# Side-chain changes in a nanobody against a sigma-70 region 4 domain protein

The site on this target mixes nonpolar and charged side chains across helices and loops, so a binder has to cover greasy surface without cutting charges off from both water and a partner. The target is an RNA polymerase sigma-70 region 4 domain-containing protein from a Planctomycetaceae bacterium, and the sequence may represent a single domain. All structures and outcomes here are computed, and none rests on a binding measurement.

Target sequence: MRLEQFTQIDPEVGDTIFKTHGLTYLERETVRLLFGLCGGYRKTREEITQYLGVSIDQVRLLEANAARKLKDVIV

Starting nanobody: QVQLAESGGGLVQAGGSLRLSCAASGRSISNALLGWFRQAPGKERDFVAGITHTGRKTYYADSVKGRFTITRDNYKNTLYLQMDSLKPEDTAVYYCKGNFVNLATLTIDEVWGQGTLVTVSS

Residues are numbered sequentially along each chain, not by an antibody scheme. Each trial alters the baseline, meaning the best design so far. The first baseline is the starting nanobody, which has no reliably modelled position on the target.

Trial 1. With Gly35→Trp + His53→Glu in the binder's CDR1 and CDR2, predicted binding worsens. The first change adds a large ring where there was no side chain, and the second adds a negative charge. Neither design docks convincingly, so no contact can account for the decline.

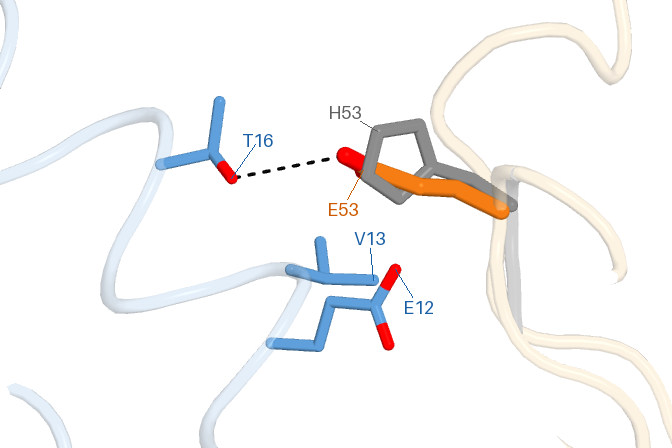
His53→Glu near target Glu12, Val13 and Thr16, with the old binder laid onto the new pose, the old side chain in gray, the new in orange and target residues in blue. Dashes in these pictures mark polar contacts in a single prediction; the description keeps to bonds found in a majority of the models.

Trial 2. Leu103→Arg in CDR3 gives what is likely a poorer binder than the baseline. A nonpolar side chain becomes a long, positively charged one. Placement on the target remains uncertain, leaving the cause open.

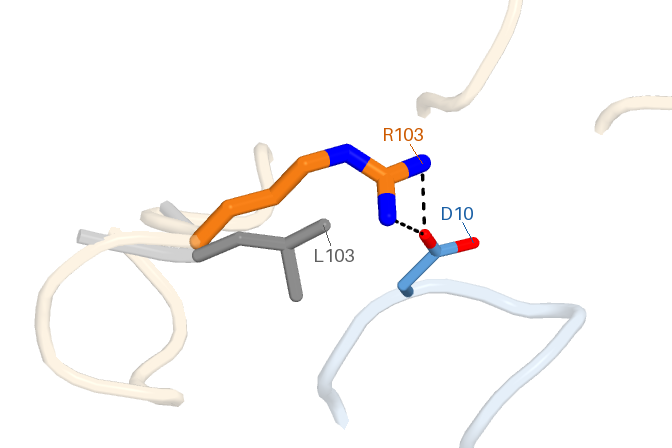
Leu103→Arg near target Asp10, with the old binder laid onto the new pose.

Trial 3. In the CDR1 mutant Leu33→Gly, predicted target binding is diminished. Glycine removes the side chain and loosens the backbone, but there is no dependable model of the complex in which to judge either effect.

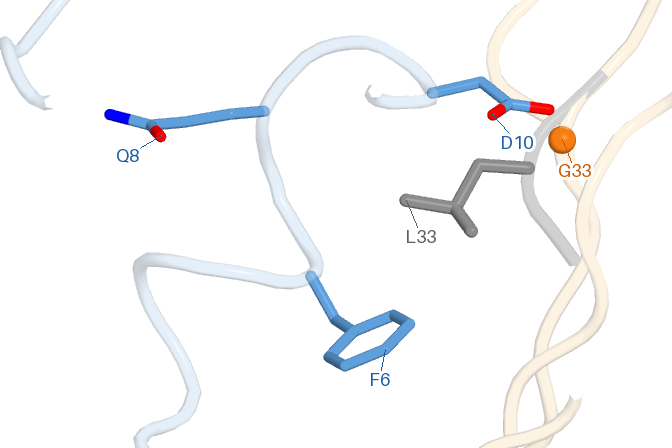
Leu33→Gly with target Phe6, Gln8 and Asp10.

Trial 4. The Ala32→Arg + Leu33→Val variant is predicted to reduce binding. It puts a positive charge and a shorter, branched side chain next to each other in CDR1. The binder again finds no settled position, and the starting design remains the baseline.

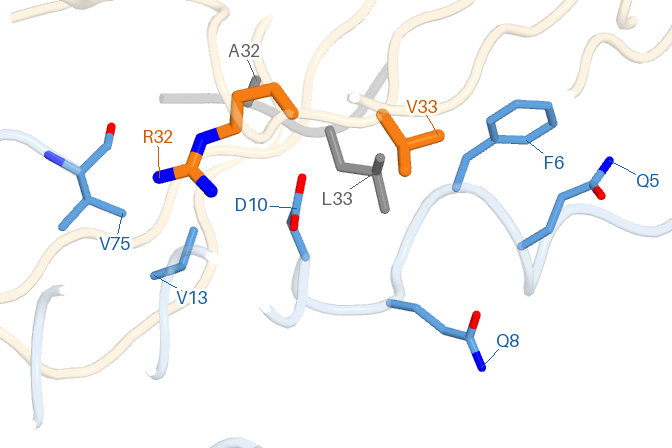
Ala32→Arg + Leu33→Val with target residues including Phe6, Asp10 and Val13.

Trial 5. Were the binder to take on Leu33→Lys + Thr54→Ser, the predicted result would be a large improvement in binding. A well-defined complex appears. In CDR1, Lys33 forms a salt bridge with target Asp10, hydrogen-bonds to the backbone of target Phe6 and Gln8, and lies against Phe6 and Asp10. Lysine suits such a spot because its hydrocarbon stem can cover a ring while its amino group reaches oxygen atoms. In CDR2, Ser54 hydrogen-bonds to target Glu12 through both backbone and side chain. The two changes share the credit, and both enter the baseline.

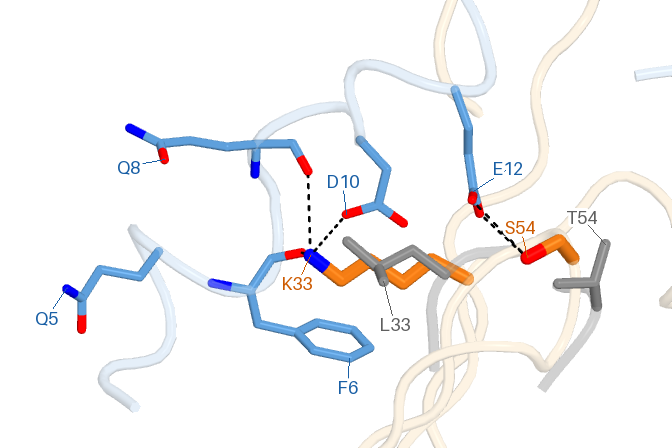
Leu33→Lys + Thr54→Ser with target Phe6, Gln8, Asp10 and Glu12.

Trial 6. With Leu34→Asp + Asn99→Asp in the binder, predicted binding worsens sharply. In the baseline, Leu34 of CDR1 grazes target Phe6 and Asn99 of CDR3 rests on it. The variant has no credible docking. Carboxylates are costly to bury beside a nonpolar ring, which may explain the loss, although either change could be responsible.

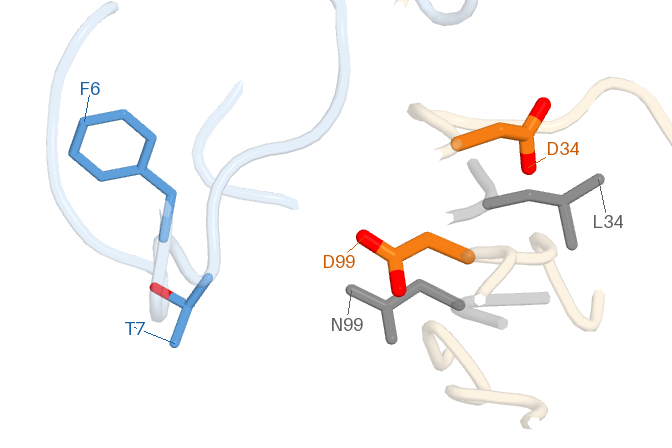
Leu34→Asp + Asn99→Asp with target Phe6 and Thr7.

Trial 7. Lys33→Leu + Lys57→Asp leaves the binder likely on par with the baseline. Leu33 gives up the lysine's salt bridge and hydrogen bonds but lies against target Met1, Phe6 and Asp10. In CDR2, Lys57 has no lasting contact, while Asp57 sits near the like charge of target Glu12.

Elsewhere, binder His53 gains a hydrogen bond and packing with Glu12, and Lys97 bonds to the Phe6 backbone. Binder Thr52 loses contact with Asp10, Ser54 its backbone bond to Glu12, and Leu103 its contact with target Phe35. Gains may offset losses, and the modelled complex evidently can form without Lys33. Neither change is kept.

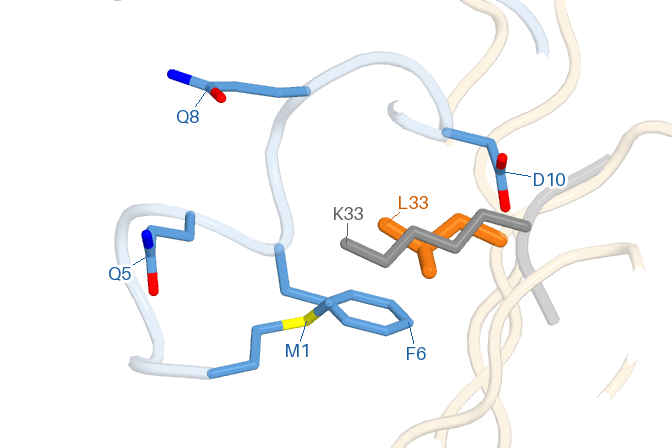
Lys33→Leu with target Met1, Phe6, Gln8 and Asp10.

Trial 8. In the mutant Lys33→Asn + Arg56→Ser, predicted target binding is greatly diminished, and the defined complex disappears. Asparagine has neither lysine's charge for target Asp10 nor the nonpolar length that lysine and leucine offer Phe6. Arg56 in CDR2 only brushes target Glu12, but serine removes a positive charge near that acid. Either loss could contribute.

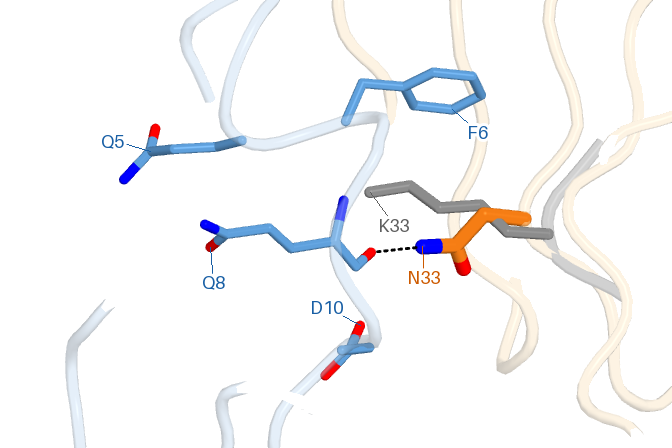
Lys33→Asn with target Gln5, Phe6, Gln8 and Asp10.

Trial 9. The Gly50→Asp variant is predicted to reduce binding severely. Gly50 in CDR2 lies just within reach of target Phe6, and with aspartate there the binder cannot be placed reliably. This single change suggests that the space beside the ring tolerates added bulk or negative charge poorly.

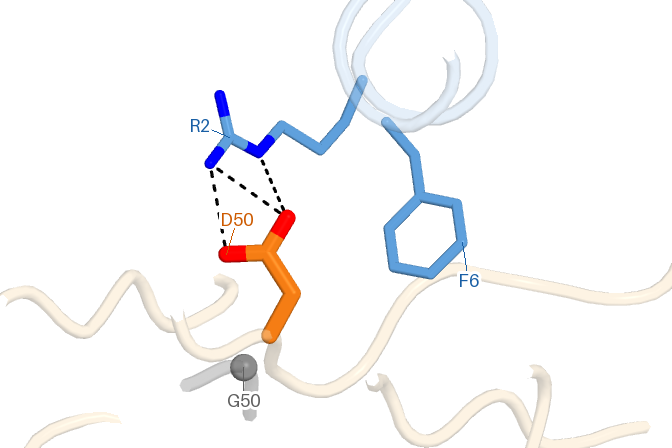
Gly50→Asp with target Arg2 and Phe6.

Trial 10. Were the binder to take on Lys33→Leu + Asn102→Ser, the expected result would be a loss of binding. Leu33 still covers target Phe6 and Asp10, without the lysine's polar bonds. In CDR3, Ser102 makes marginal contact with target Phe35, where asparagine has no steady partner.

Binder Phe47, Thr52 and His53 gain packing on Phe6, Glu12 and Val75, respectively. Meanwhile binder Asn31 leaves Val75, Leu103 leaves Phe35, and Ser54 loses its backbone bond to Glu12. Since Leu33 also appears in the neutral trial 7, its effect seems to depend on the accompanying change.

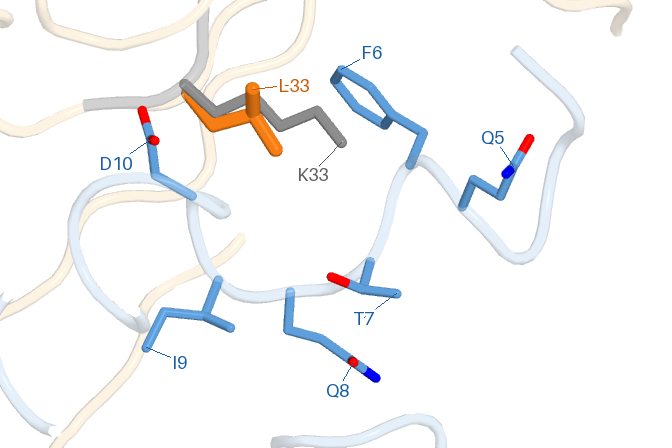
Lys33→Leu with target residues including Phe6, Gln8 and Asp10.

Trial 11. With Val101→Phe + Leu103→Arg in the binder's CDR3, predicted binding worsens markedly. In the baseline, Val101 touches target Val75, and Leu103 sits in a nonpolar patch formed by target Ile17, Phe35, Leu70 and Val73. The variant's position becomes uncertain. Arginine would bring a charge into that patch, consistent with its poor showing alone in trial 2, though the larger Phe101 may also crowd the interface.

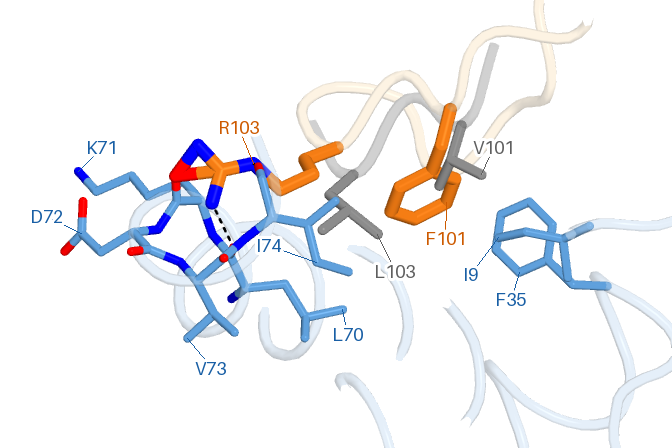
Val101→Phe + Leu103→Arg with target residues including Ile9, Phe35, Leu70 and Val73.

Trial 12. Ser28→Thr + Tyr59→Phe gives what is likely a better binder than the baseline. Position 28 in CDR1 makes no steady target contact with either side chain. Position 59 in CDR2 rests on target Met1 before and after, and losing the hydroxyl may suit that nonpolar neighbor. In CDR3, Asn99 gains a hydrogen bond to the backbone of target Thr7, and Glu110 now packs against that residue. The contacts do not reveal which change brings this about, and both are carried forward.

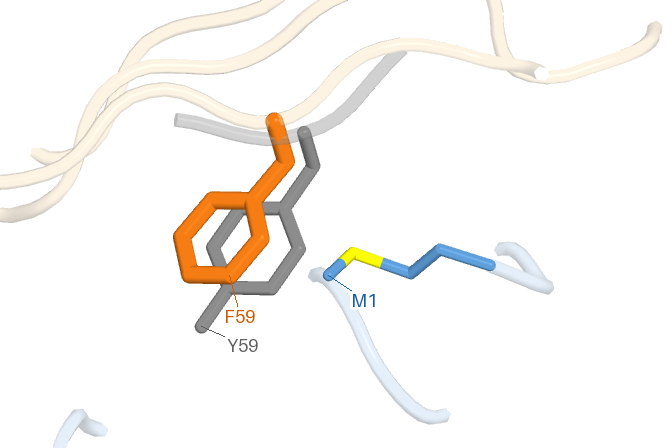
Tyr59→Phe with target Met1.

Trial 13. In the mutant Asn31→Ile + Lys97→Val, predicted target binding is strongly diminished. Ile31 in CDR1 keeps the asparagine's contact with target Val75. In CDR3, Lys97 spans target Leu3 and Phe6, whereas the shorter valine reaches only Phe6. Binder Glu110 also loses its salt bridge with target Arg42. New packing of Asn99 on Thr7 and Val101 on Ile9 apparently fails to compensate, so making these two positions nonpolar together brings no predicted benefit.

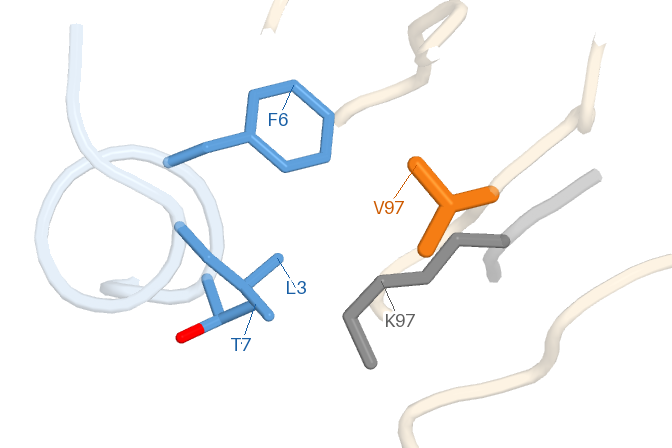
Lys97→Val with target Leu3, Phe6 and Thr7.

Trial 14. The Leu103→Thr + Leu106→Pro variant is predicted to reduce binding drastically. These CDR3 leucines cover much of the site: Leu103 meets target Ile17, Phe35, Leu70, Val73 and Val75, while Leu106 meets target Val31, Leu34, Phe35, Glu63 and Ala67. No trustworthy complex remains after the changes. Threonine is smaller and more polar, and proline restricts the loop backbone, so either could undo this packing.

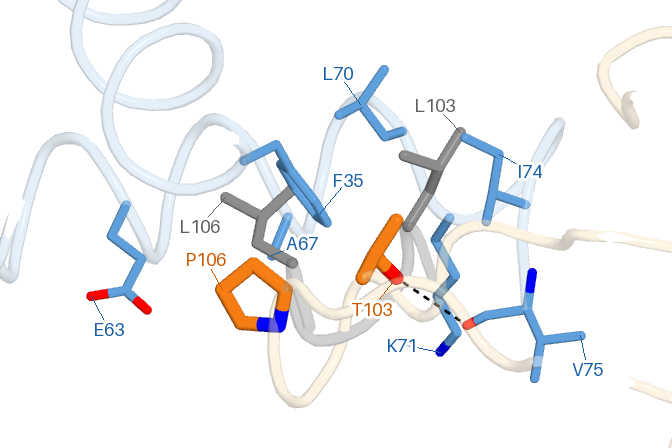
Leu103→Thr + Leu106→Pro with target residues including Phe35, Glu63, Ala67 and Leu70.

Trial 15. Were the binder to take on Gly35→Pro, the predicted result would be a large loss of binding. Gly35 in CDR1 makes only glancing contact with target Phe6, yet the proline variant no longer docks convincingly. Proline adds bulk and removes a backbone hydrogen-bond donor, so it may crowd the ring or distort the binder. A need for a small residue here would also fit the tryptophan variant of trial 1.

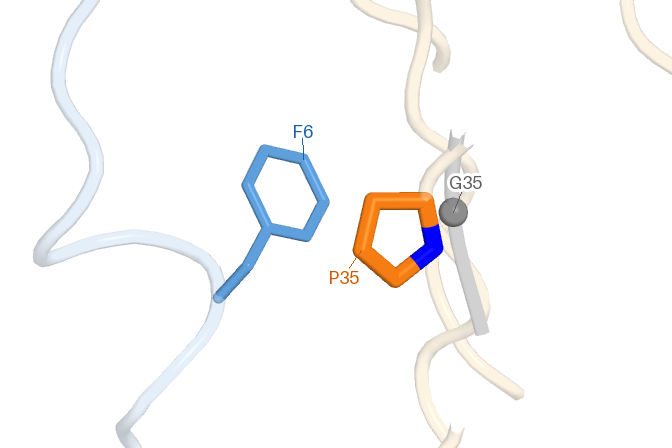
Gly35→Pro with target Phe6.

Trial 16. With Ala104→Leu in the binder's CDR3, predicted binding worsens. Alanine lightly touches target Ala67 and Lys71, whereas leucine packs against Lys71, and binder Val101 gains contact with Val75. However, the salt bridge from binder Arg56 to Glu12 and the hydrogen bond from Asn99 to the Thr7 backbone both disappear. The extra bulk may shift the binder enough to trade distant polar bonds for local packing.

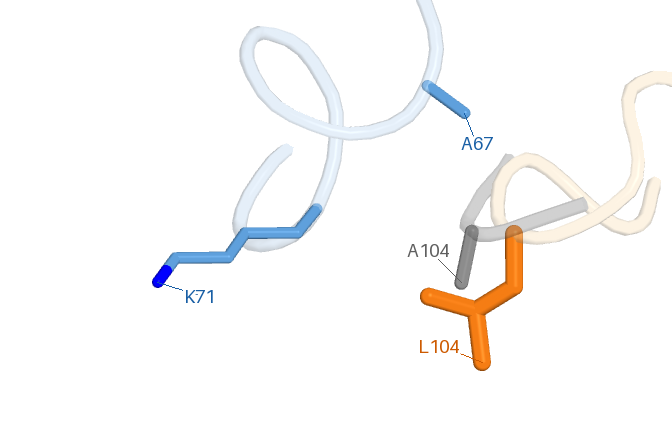
Ala104→Leu with target Ala67 and Lys71.

Trial 17. Lys33→Leu + Asn99→Gly gives what is likely a far poorer binder than the baseline, with no well-defined placement. The changes remove the lysine's bonds to target Phe6, Gln8 and Asp10 along with the asparagine side chain beside Thr7. Leu33 is compatible with a defined complex in trials 7 and 10, so the collapse may reflect Gly99, or the loss of two grips on the same target segment.

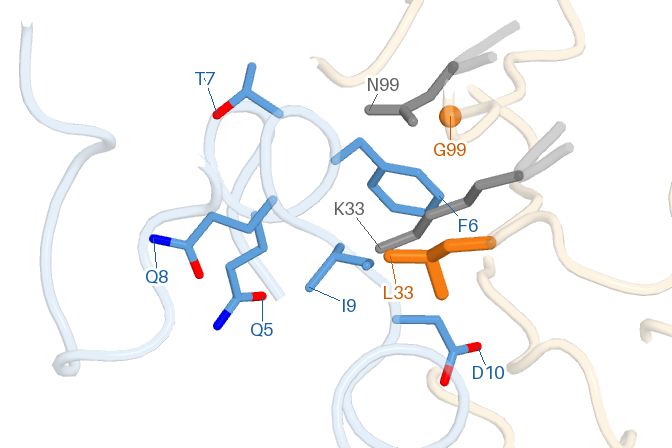
Lys33→Leu + Asn99→Gly with target Phe6, Thr7, Gln8 and Asp10.

Trial 18. In the CDR3 mutant Leu103→Phe, predicted target binding is greatly enhanced. The ring retains all of leucine's partners, target Ile17, Phe35, Leu70, Val73 and Val75, and also reaches Val13. Binder Asn31 gains a hydrogen bond to the Val73 backbone and contact with Ile74, and Ser54 settles against Val75. Binder Lys97 loses contact with Leu3, and Leu106 with Phe35. The gain belongs to this one change, probably because a larger nonpolar side chain fills the patch more completely. Phe103 joins the baseline.

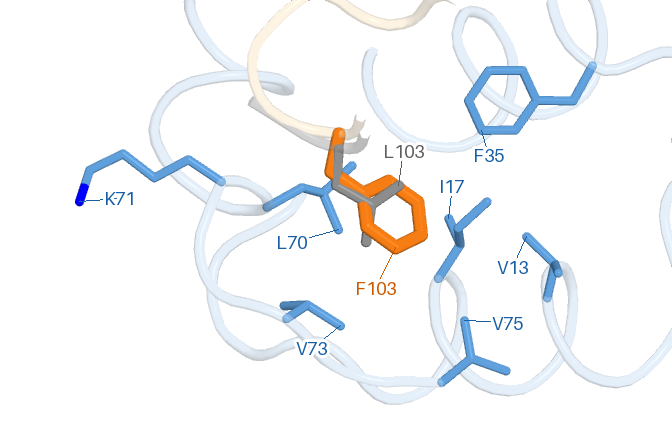
Leu103→Phe with target residues including Val13, Ile17, Phe35, Leu70 and Val73.

Trial 19. The Leu34→Thr variant is predicted to do essentially nothing to binding. Either side chain at this CDR1 position only skims target Phe6, and framework Phe47 gains contact with that ring. The position appears to accept a smaller, uncharged polar residue. The change is not kept.

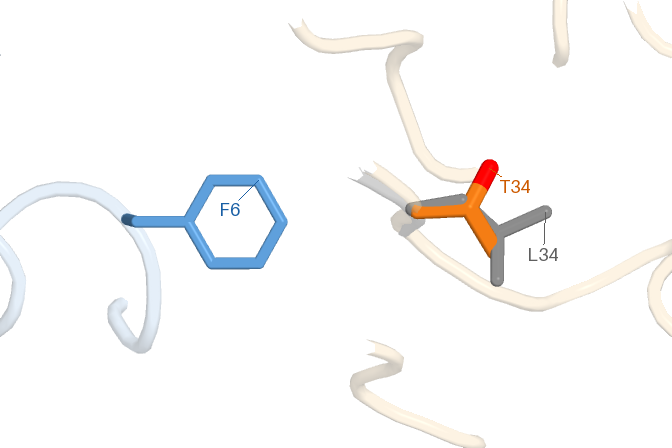
Leu34→Thr with target Phe6.

The best design overall is that of trial 18, which carries Ser28→Thr + Leu33→Lys + Thr54→Ser + Tyr59→Phe + Leu103→Phe. It has a confidently modelled interface and is predicted to bind far better than the starting nanobody.

Final nanobody: QVQLAESGGGLVQAGGSLRLSCAASGRTISNAKLGWFRQAPGKERDFVAGITHSGRKTFYADSVKGRFTITRDNYKNTLYLQMDSLKPEDTAVYYCKGNFVNFATLTIDEVWGQGTLVTVSS

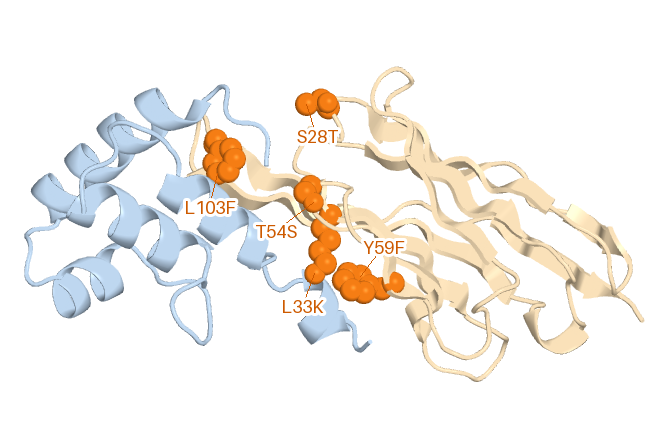
The whole final complex, with the target in pale blue, the binder in pale orange and the side chains that differ from the start as orange spheres.

The predictions favor a binder that fills the target's nonpolar patch from CDR3. Position 103 does best with a large hydrophobic side chain, phenylalanine over leucine, among target Val13, Ile17, Phe35, Leu70, Val73 and Val75. Binder Val101, Leu106 and Ile108 extend this nonpolar cover, while position 104 fares better as alanine than as leucine.

Along the target's N-terminal segment, the predictions favor a mix of packing and polar bonds. Binder Phe37, Phe47, Phe59, Lys97 and Trp112 cover target Met1, Leu3 and Phe6, and Asn99 bonds to the Thr7 backbone. Lys33 and His53 engage target Asp10, while Ser54 and Arg56 engage Glu12. Leucine can stand in at position 33 in one combination but never improves on lysine. Elsewhere, binder Glu110 pairs with target Arg42, and Asn31 bonds to the backbone of Val73 and Val75.

The predictions argue against replacing the binder's Gly35 with proline or Gly50 with aspartate, both close to target Phe6, and against arginine at position 103. With less certainty, because the changes come in pairs, they also disfavor acids at binder positions 34 and 99, shorter side chains at 56, 97, 99 and 103, and proline at 106.